Variants of a minibinder against 6-carboxy-5,6,7,8-tetrahydropterin synthase

Our target was 6-carboxy-5,6,7,8-tetrahydropterin synthase: MFRIWKEFHFSASHQLFGLPEDHPCARLHGHNYVVEVELASEELDSVGFVRDYRELGAFKSYIDDTLDHLHLNDILGDDGVTAERMAQHFHDWCKARWPEVVAVRVRETPKTCAEYRPMRCTHG

The starting minibinder, our first reference, was: SSEELARQLRYIANVLRMIKAAKREGIGPEQQRNIREFLRRLMRQHGVPEATIERVLRLFDEVMDQ

This is the structural model for those sequences.
């Protein structure tokens, strides 16, 4: 099994709902996120890749173009945005494009990480 | 309610931006099917009525066929 990953960096804001107005987390928050997209395959292509890293540029464009115009709440809903929910959303977005995608990890700090790694599911 | 309708319209506008971006990516037929199902699941998760989901997905198909 071959595994590769690529990091993507972005800054975004989101608003936490359901907190008292004087709660430290009730304000609009800006974060510097690091997102890792992990791909895996039993086989390599004719060049020797799991997938050419340059093909992941569509995800970079999604981050830069879509998130620059929206708060994350507008994509993920008003129920609160967490690193876990971001990891799942980014995984599903990437998986629709690249079948080798197996996990996404989101870091809001150097010491914390949320990973979404779904169980493999075969449908016919 | 008018607040719920406004939220759904704002959400649909975001989905339409994703469709426009997917067209610019130049996706292939397999990716088109997968992205279509991703958009369906995303809209269901946010409570978009099924009739509206199907209209948006029909638009996705038309945009990709251009």
């Amino acid at each position: 099994m071959f595994r590769i990953w690529k990091e993507f960096h972005f800054s975004a804001s989101h608003q936490l709902f359901g907190l008292p107005e004087d709660h430290p987390c009730a304000r609009l928050h800006g974060h510097n996120y690091v997102v890792e997209v992990e791909l895996a395959s039993e086989e390599l292509d004719s060049v020797g890749f799991v997938r050419d890293y340059r093909e992941l540029g569509a995800f970079k464009s999604y981050i830069d173009d879509t998130l620059d115009h929206l708060h994350l709440n507008d994509i993920l809903g008003d129920d609160g945005v967490t690193a876990e929910r971001m990891a799942q959303h980014f995984h599903d977005w990437c998986k629709a494009r690249w079948p080798e995608v197996v996990a996404v990890r989101v870091r809001e700090t150097p010491k914390t990480c949320a990973e979404y790694r779904p169980m493999r599911c075969t449908h016919g | 309610s008018s607040e719920e309708l406004a939220r759904q319209l704002r959400y649909i506008a975001n989905v339409l931006r994703m469709i426009k971006a997917a067209k610019r990516e130049g996706i292939g037929p397999e990716q088109q099917r997968n992205i279509r199902e991703f958009l369906r699941r995303l809209m269901r998760q946010h409570g978009v009525p099924e009739a509206t989901i199907e209209r948006v997905l029909r638009l996705f198909d038309e945009v990709m066929d251009q």

All structures and mutation effects here were inferred from computational predictions rather than measured.

The first design carried N14A, which was predicted to impair binding severely. In the reference, N14 on the binder's first helix rested against target I75. Alanine removed the amide and shortened the side chain, perhaps leaving a gap there, and the binder could no longer be placed reliably on the target.

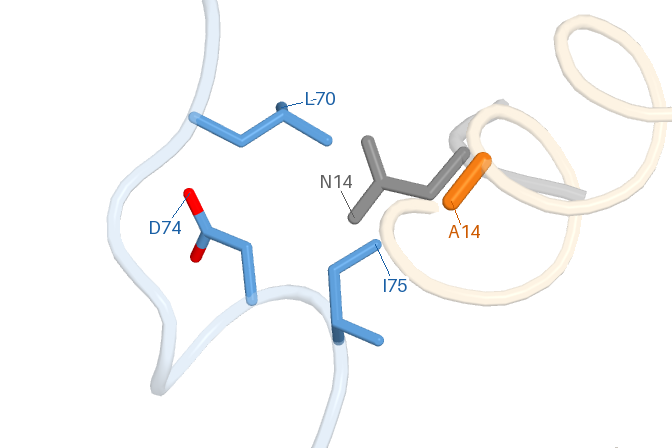
N14A overlaid on the reference, with the old side chain gray, the new one orange, and target L70, D74 and I75 blue. In every panel, a dashed line is a polar contact in that particular model; some don't hold up in repeat predictions, and the text doesn't count them.

E25Y, farther along that helix, ranked far worse. The glutamate had touched target A58 and formed a salt bridge with target R97. Tyrosine is bulky and uncharged, so it could not replace that bridge, which may be why no convincing complex emerged.

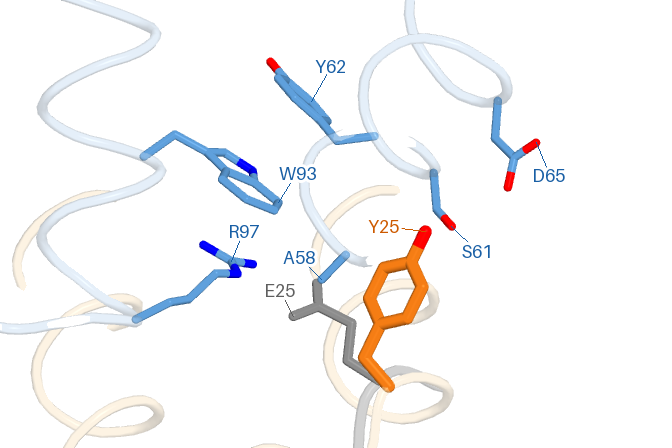
E25Y overlaid on the reference, near target A58, Y62 and R97.

Next came N14Y with F38K, a pair predicted to be strongly deleterious. Besides enlarging the residue next to target I75, it removed an aromatic ring on the second helix that had lain against target H89, D92 and W93. A flexible, charged lysine seemed a poor substitute for that flat surface, but the placement was uncertain and either mutation could have been responsible.

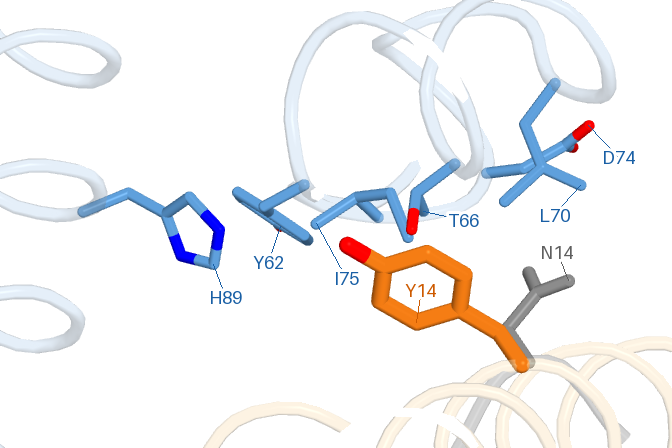
N14Y overlaid on the reference, near target L70, D74 and I75.

With E25R, the prediction was a large loss of binding. Arginine put a positive charge where the binder had faced target R97, plausibly turning attraction into repulsion. No dependable arrangement of the two proteins resulted.

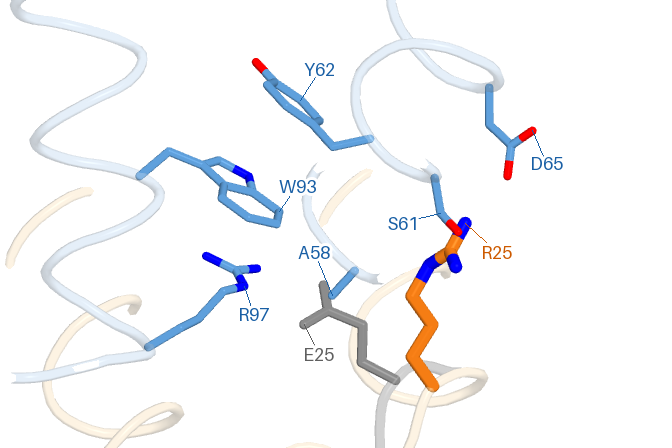
E25R overlaid on the reference, near target A58, D65 and R97.

Y11W and H46W together ranked far worse. Binder Y11 had only grazed target D74 and I75, whereas binder H46 had leaned on target L76 and hydrogen-bonded to the backbone of L76 and G77. Tryptophan may have been too large to keep those bonds, though this poorly defined complex could not separate the two mutations.

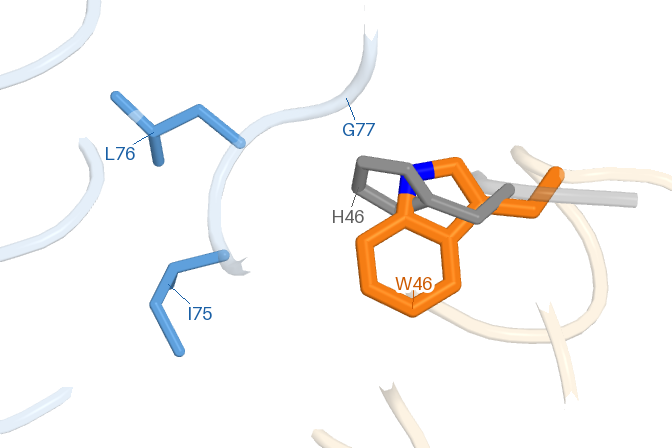
H46W overlaid on the reference, near target I75, L76 and G77.

G28T, in a binder loop, was predicted to be very harmful to the starting design. The glycine had no steady contact with the target, yet with threonine the binder's position became uncertain. The contacts did not explain this result.

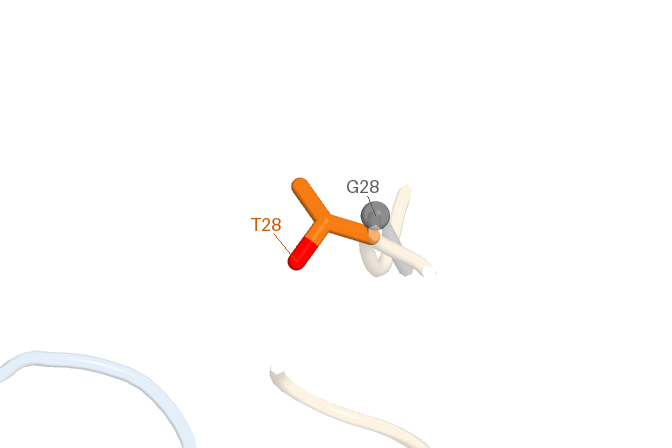
G28T overlaid on the reference, with no target residue close enough to show.

The combination of N14I and M18T ranked much worse. Both original residues had touched target I75, and the methionine had also reached target Y62. Both replacements branch close to the backbone, which can strain a helix, and threonine is also much shorter than methionine. Either change might have cost the binder its well-defined placement.

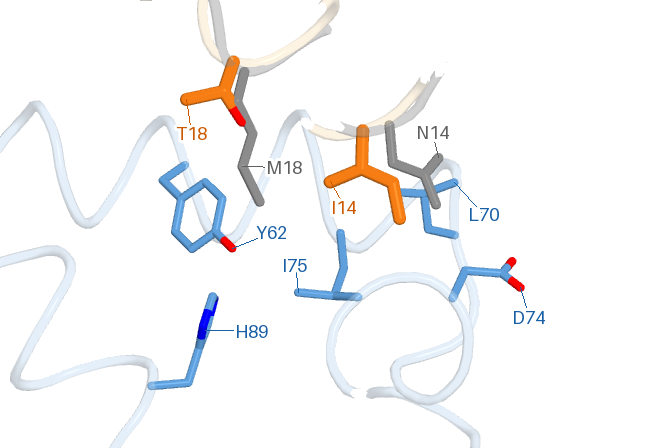
N14I and M18T overlaid on the reference, near target Y62, D74 and I75.

M18I alone was predicted to impair binding greatly, and gave no trustworthy complex. Since isoleucine is also hydrophobic, greasiness was apparently not enough. Spanning target Y62 and I75 probably depended on methionine's long, flexible, unbranched shape.

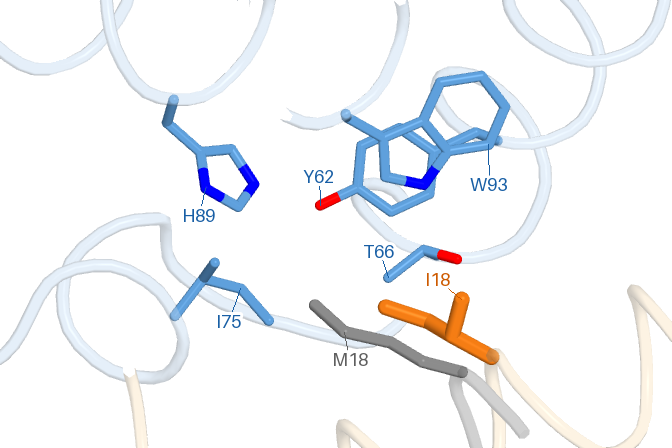
M18I overlaid on the reference, near target Y62, I75 and W93.

For F38P, the predicted effect was highly deleterious. Proline took away the aromatic surface facing target H89, D92 and W93, and it also tends to break helices. Both effects could have contributed to the uncertain docking. The starting design remained the reference.

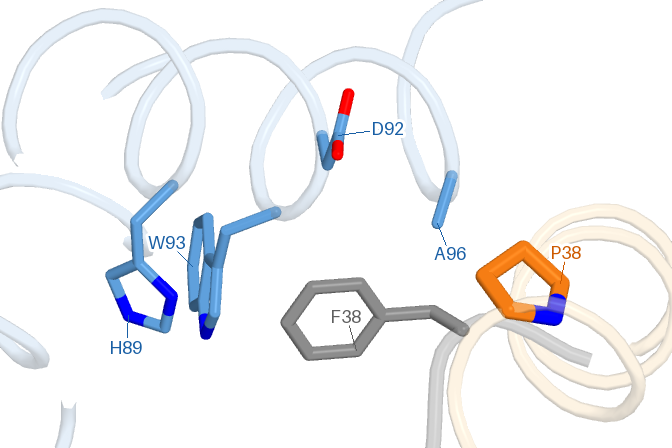
F38P overlaid on the reference, near target H89, D92 and W93.

Y11V with A21Q was predicted to improve binding. Binder A21 had made no steady contact, but the longer glutamine hydrogen-bonded to the backbone of target A58 and lay against target Y62. Valine at position 11 merely brushed target D74. Elsewhere, binder R10 gained packing against that aspartate, while binder H46 lost its bond to the backbone of target L76. The glutamine offered an appealing explanation, although this design did not isolate it. Both mutations were carried forward in the new reference.

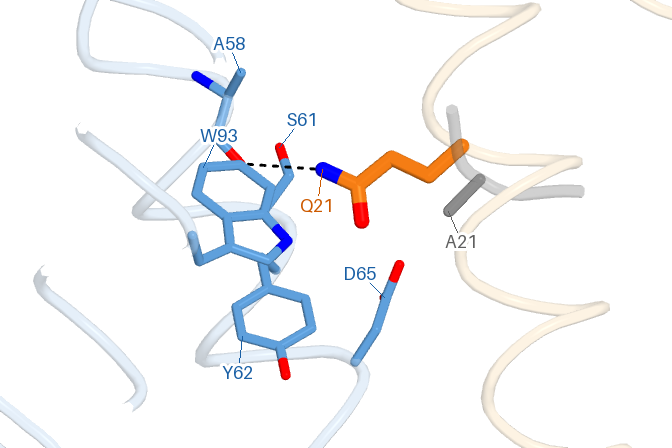
A21Q near target A58, S61 and Y62.

Against that reference, E25S with H46T ranked far worse. Binder E25 had touched target A58 and paired with target R97, and binder H46 had by now been bonding to the backbone of target I75. The replacements were polar but probably too short for those roles, and serine lacked the charge. Their own contacts could not be read reliably.

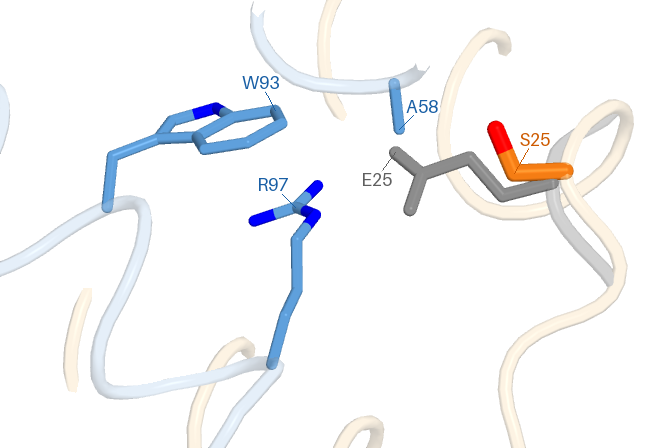
E25S overlaid on the reference, near target A58, W93 and R97.

Pairing N34T with H46V was predicted to be very harmful. Threonine preserved the asparagine's packing and backbone hydrogen bond at target A96. Valine, whose side chain cannot hydrogen-bond, lost the link to the backbone of target I75 and only skimmed target D74. The binder shifted, and its N14 and M18 both came away from I75. That pattern cast suspicion on H46V, without a single mutation to confirm it.

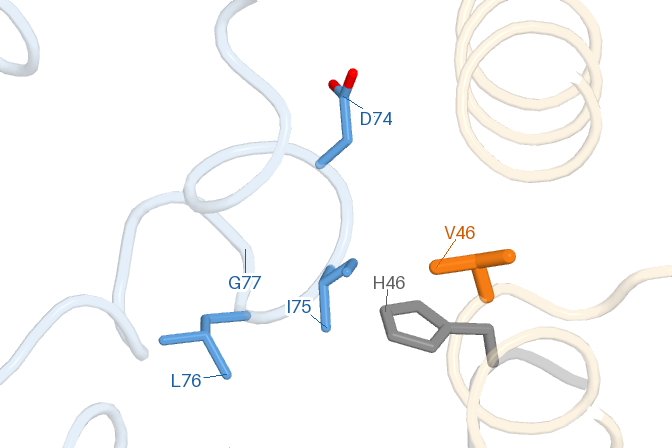
H46V near target D74, I75, L76 and G77.

R55A, on the third helix, was predicted to be neutral. Neither arginine nor alanine made steady contact with the target, so the lost charge presumably mattered little to the interface. The mutation was not kept.

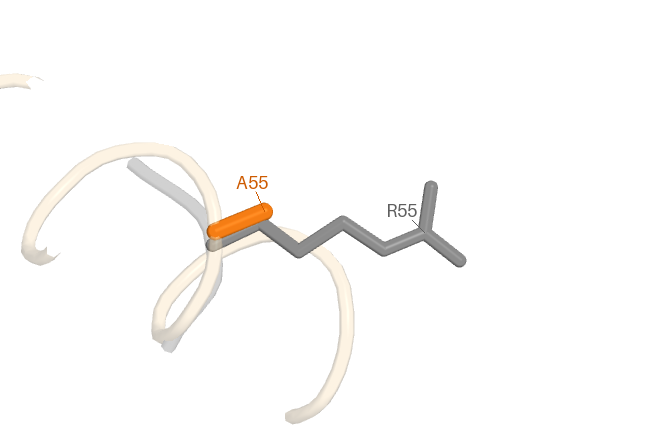
R55A, with no target residue close enough to show.

I35L and L42I together ranked far below the reference. On the second helix, I35 had rested on target R97 and L42 on target I75. These swaps kept size and hydrophobicity and only moved a branch point, yet the complex became ill defined. Exact shape seemed to matter at one or both positions.

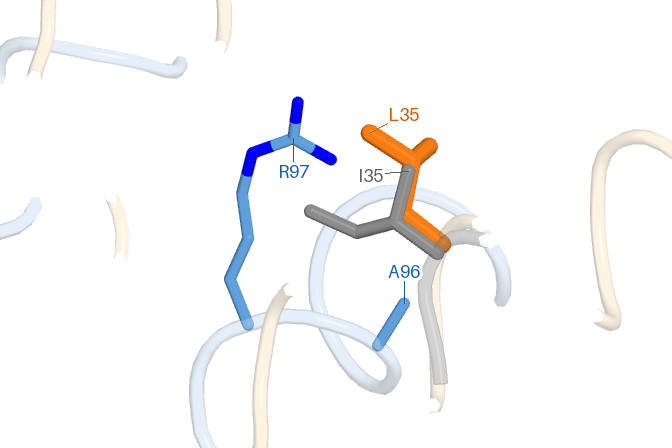
I35L overlaid on the reference, near target A96 and R97.

G28T was then tried on the reference carrying Y11V and A21Q, and here it was predicted to be beneficial. Like glycine, threonine had no steady target contact, so the contacts gave no explanation, though an effect on loop shape was conceivable. The same mutation had ranked far worse in the starting design, a reminder that an outcome can depend on the surrounding sequence. G28T joined the reference.

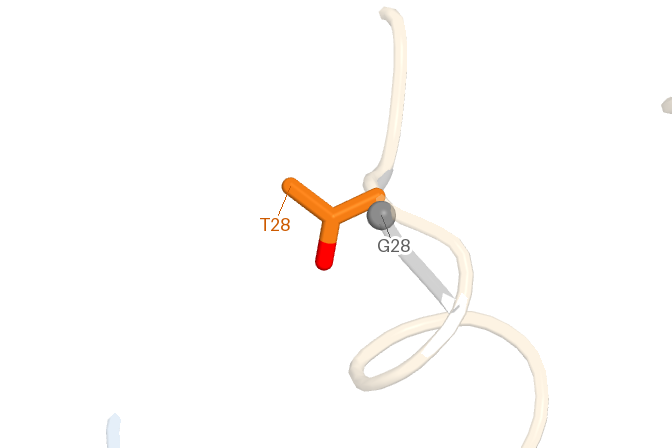
G28T, with no target residue near enough to draw.

The design with R7Y and F38A was predicted to impair binding severely. Tyrosine gave up the arginine's salt bridge to target D78, and alanine left just a methyl group where the ring had covered target H89, D92 and W93. Either loss could have accounted for the lack of a clear docking position.

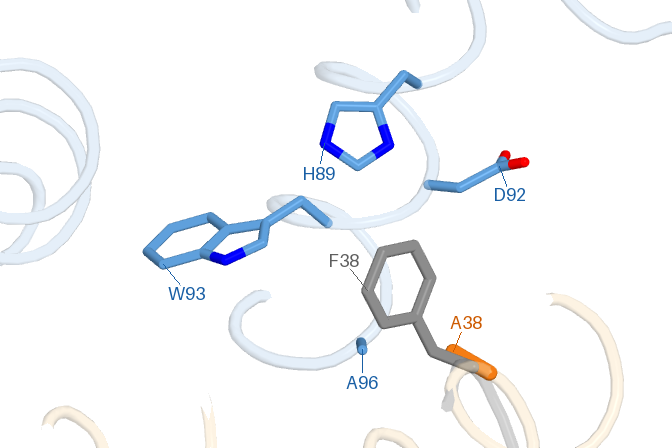
F38A overlaid on the reference, near target H89, D92 and W93.

Q21E ranked far worse. Glutamate has nearly the shape of glutamine, but it lost both the backbone hydrogen bond at target A58 and the packing against target Y62, making only faint contact with target T66. A likely reason was that an amide can donate a hydrogen bond to a backbone carbonyl, while a carboxylate cannot. Binder I35 gained contact with target A96, but binder N34 lost its bond to that residue's backbone, and binder E25 lost its packing against target R97.

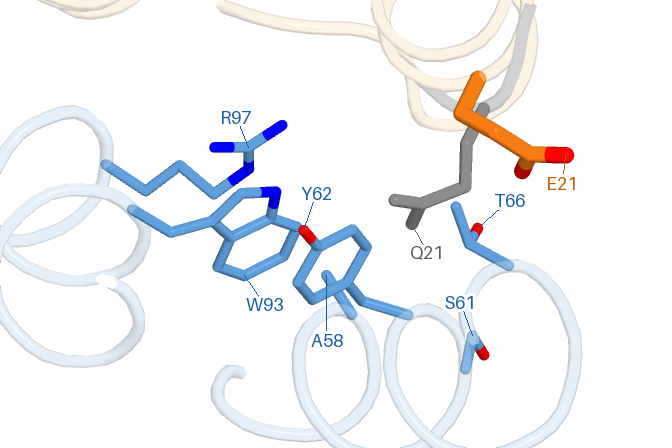
Q21E near target A58, Y62 and T66.

A strongly deleterious effect was predicted for E25M. Methionine could in principle have supplied packing against target A58 and R97, but not the salt bridge. The binder had no settled placement, which suggested that length without negative charge was insufficient.

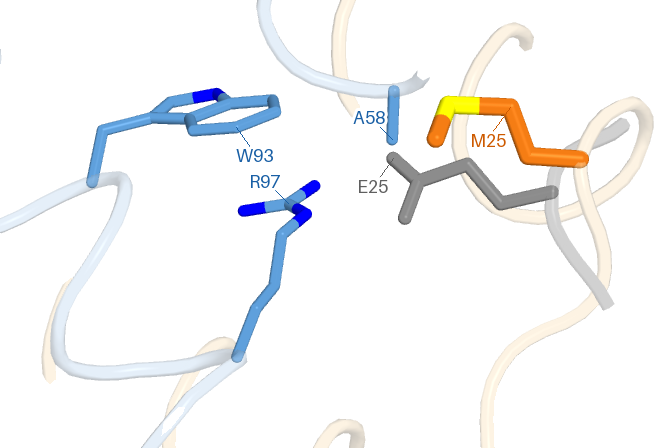
E25M overlaid on the reference, near target A58, W93 and R97.

V11W combined with E25H ranked much worse and yielded no reliable complex. Tryptophan added bulk where valine had scarcely met target D74, and histidine removed the negative charge facing target R97. The two effects were not separable, but the result matched every other design that replaced E25.

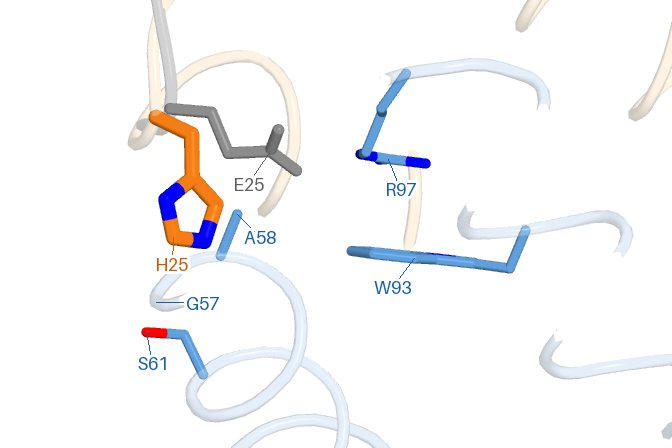
E25H overlaid on the reference, near target A58, S61 and R97.

The best design overall carried Y11V, A21Q and G28T, and ranked far better than the start, with a confidently predicted interface. Its sequence was: SSEELARQLRVIANVLRMIKQAKREGITPEQQRNIREFLRRLMRQHGVPEATIERVLRLFDEVMDQ

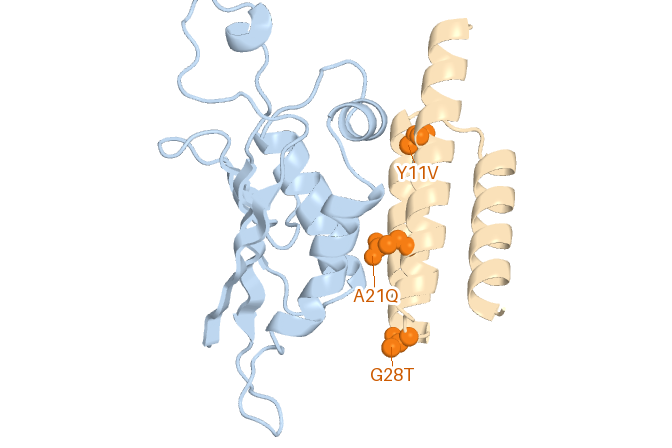
The whole final complex, with the target pale blue, the binder pale orange, and side chains that differ from the start as orange spheres.

So what did this target want from a binder? The predictions favored two helices presenting closely fitted nonpolar side chains. Flexible M18 spanned target Y62 and I75, aromatic F38 covered target H89, D92 and W93, and I35 and L42 met target R97 and I75, respectively.

Around these, they favored polar groups with the reach to form hydrogen bonds. Binder N14 bonded to target D74 while touching target H71 and I75. Binder Q21, Q31, N34 and H46 bonded to the target backbone at A58, R97, A96 and I75, in that order. Among the charges, the best supported was acidic E25 opposite target R97. Binder R7, R10 and R24 also paired with target D78, D74 and D65, though none was tested alone.

The changes to avoid, by these predictions, were removing the acid at binder position 25, introducing one at 21, shrinking N14 to alanine, branching the side chain at 18 and, on less direct evidence, giving up the ring at 38 or the histidine at 46. Even mutations as modest as M18I and Q21E were predicted to be very harmful, so a similar side chain was no safe substitute for one with the same shape and hydrogen-bonding ability.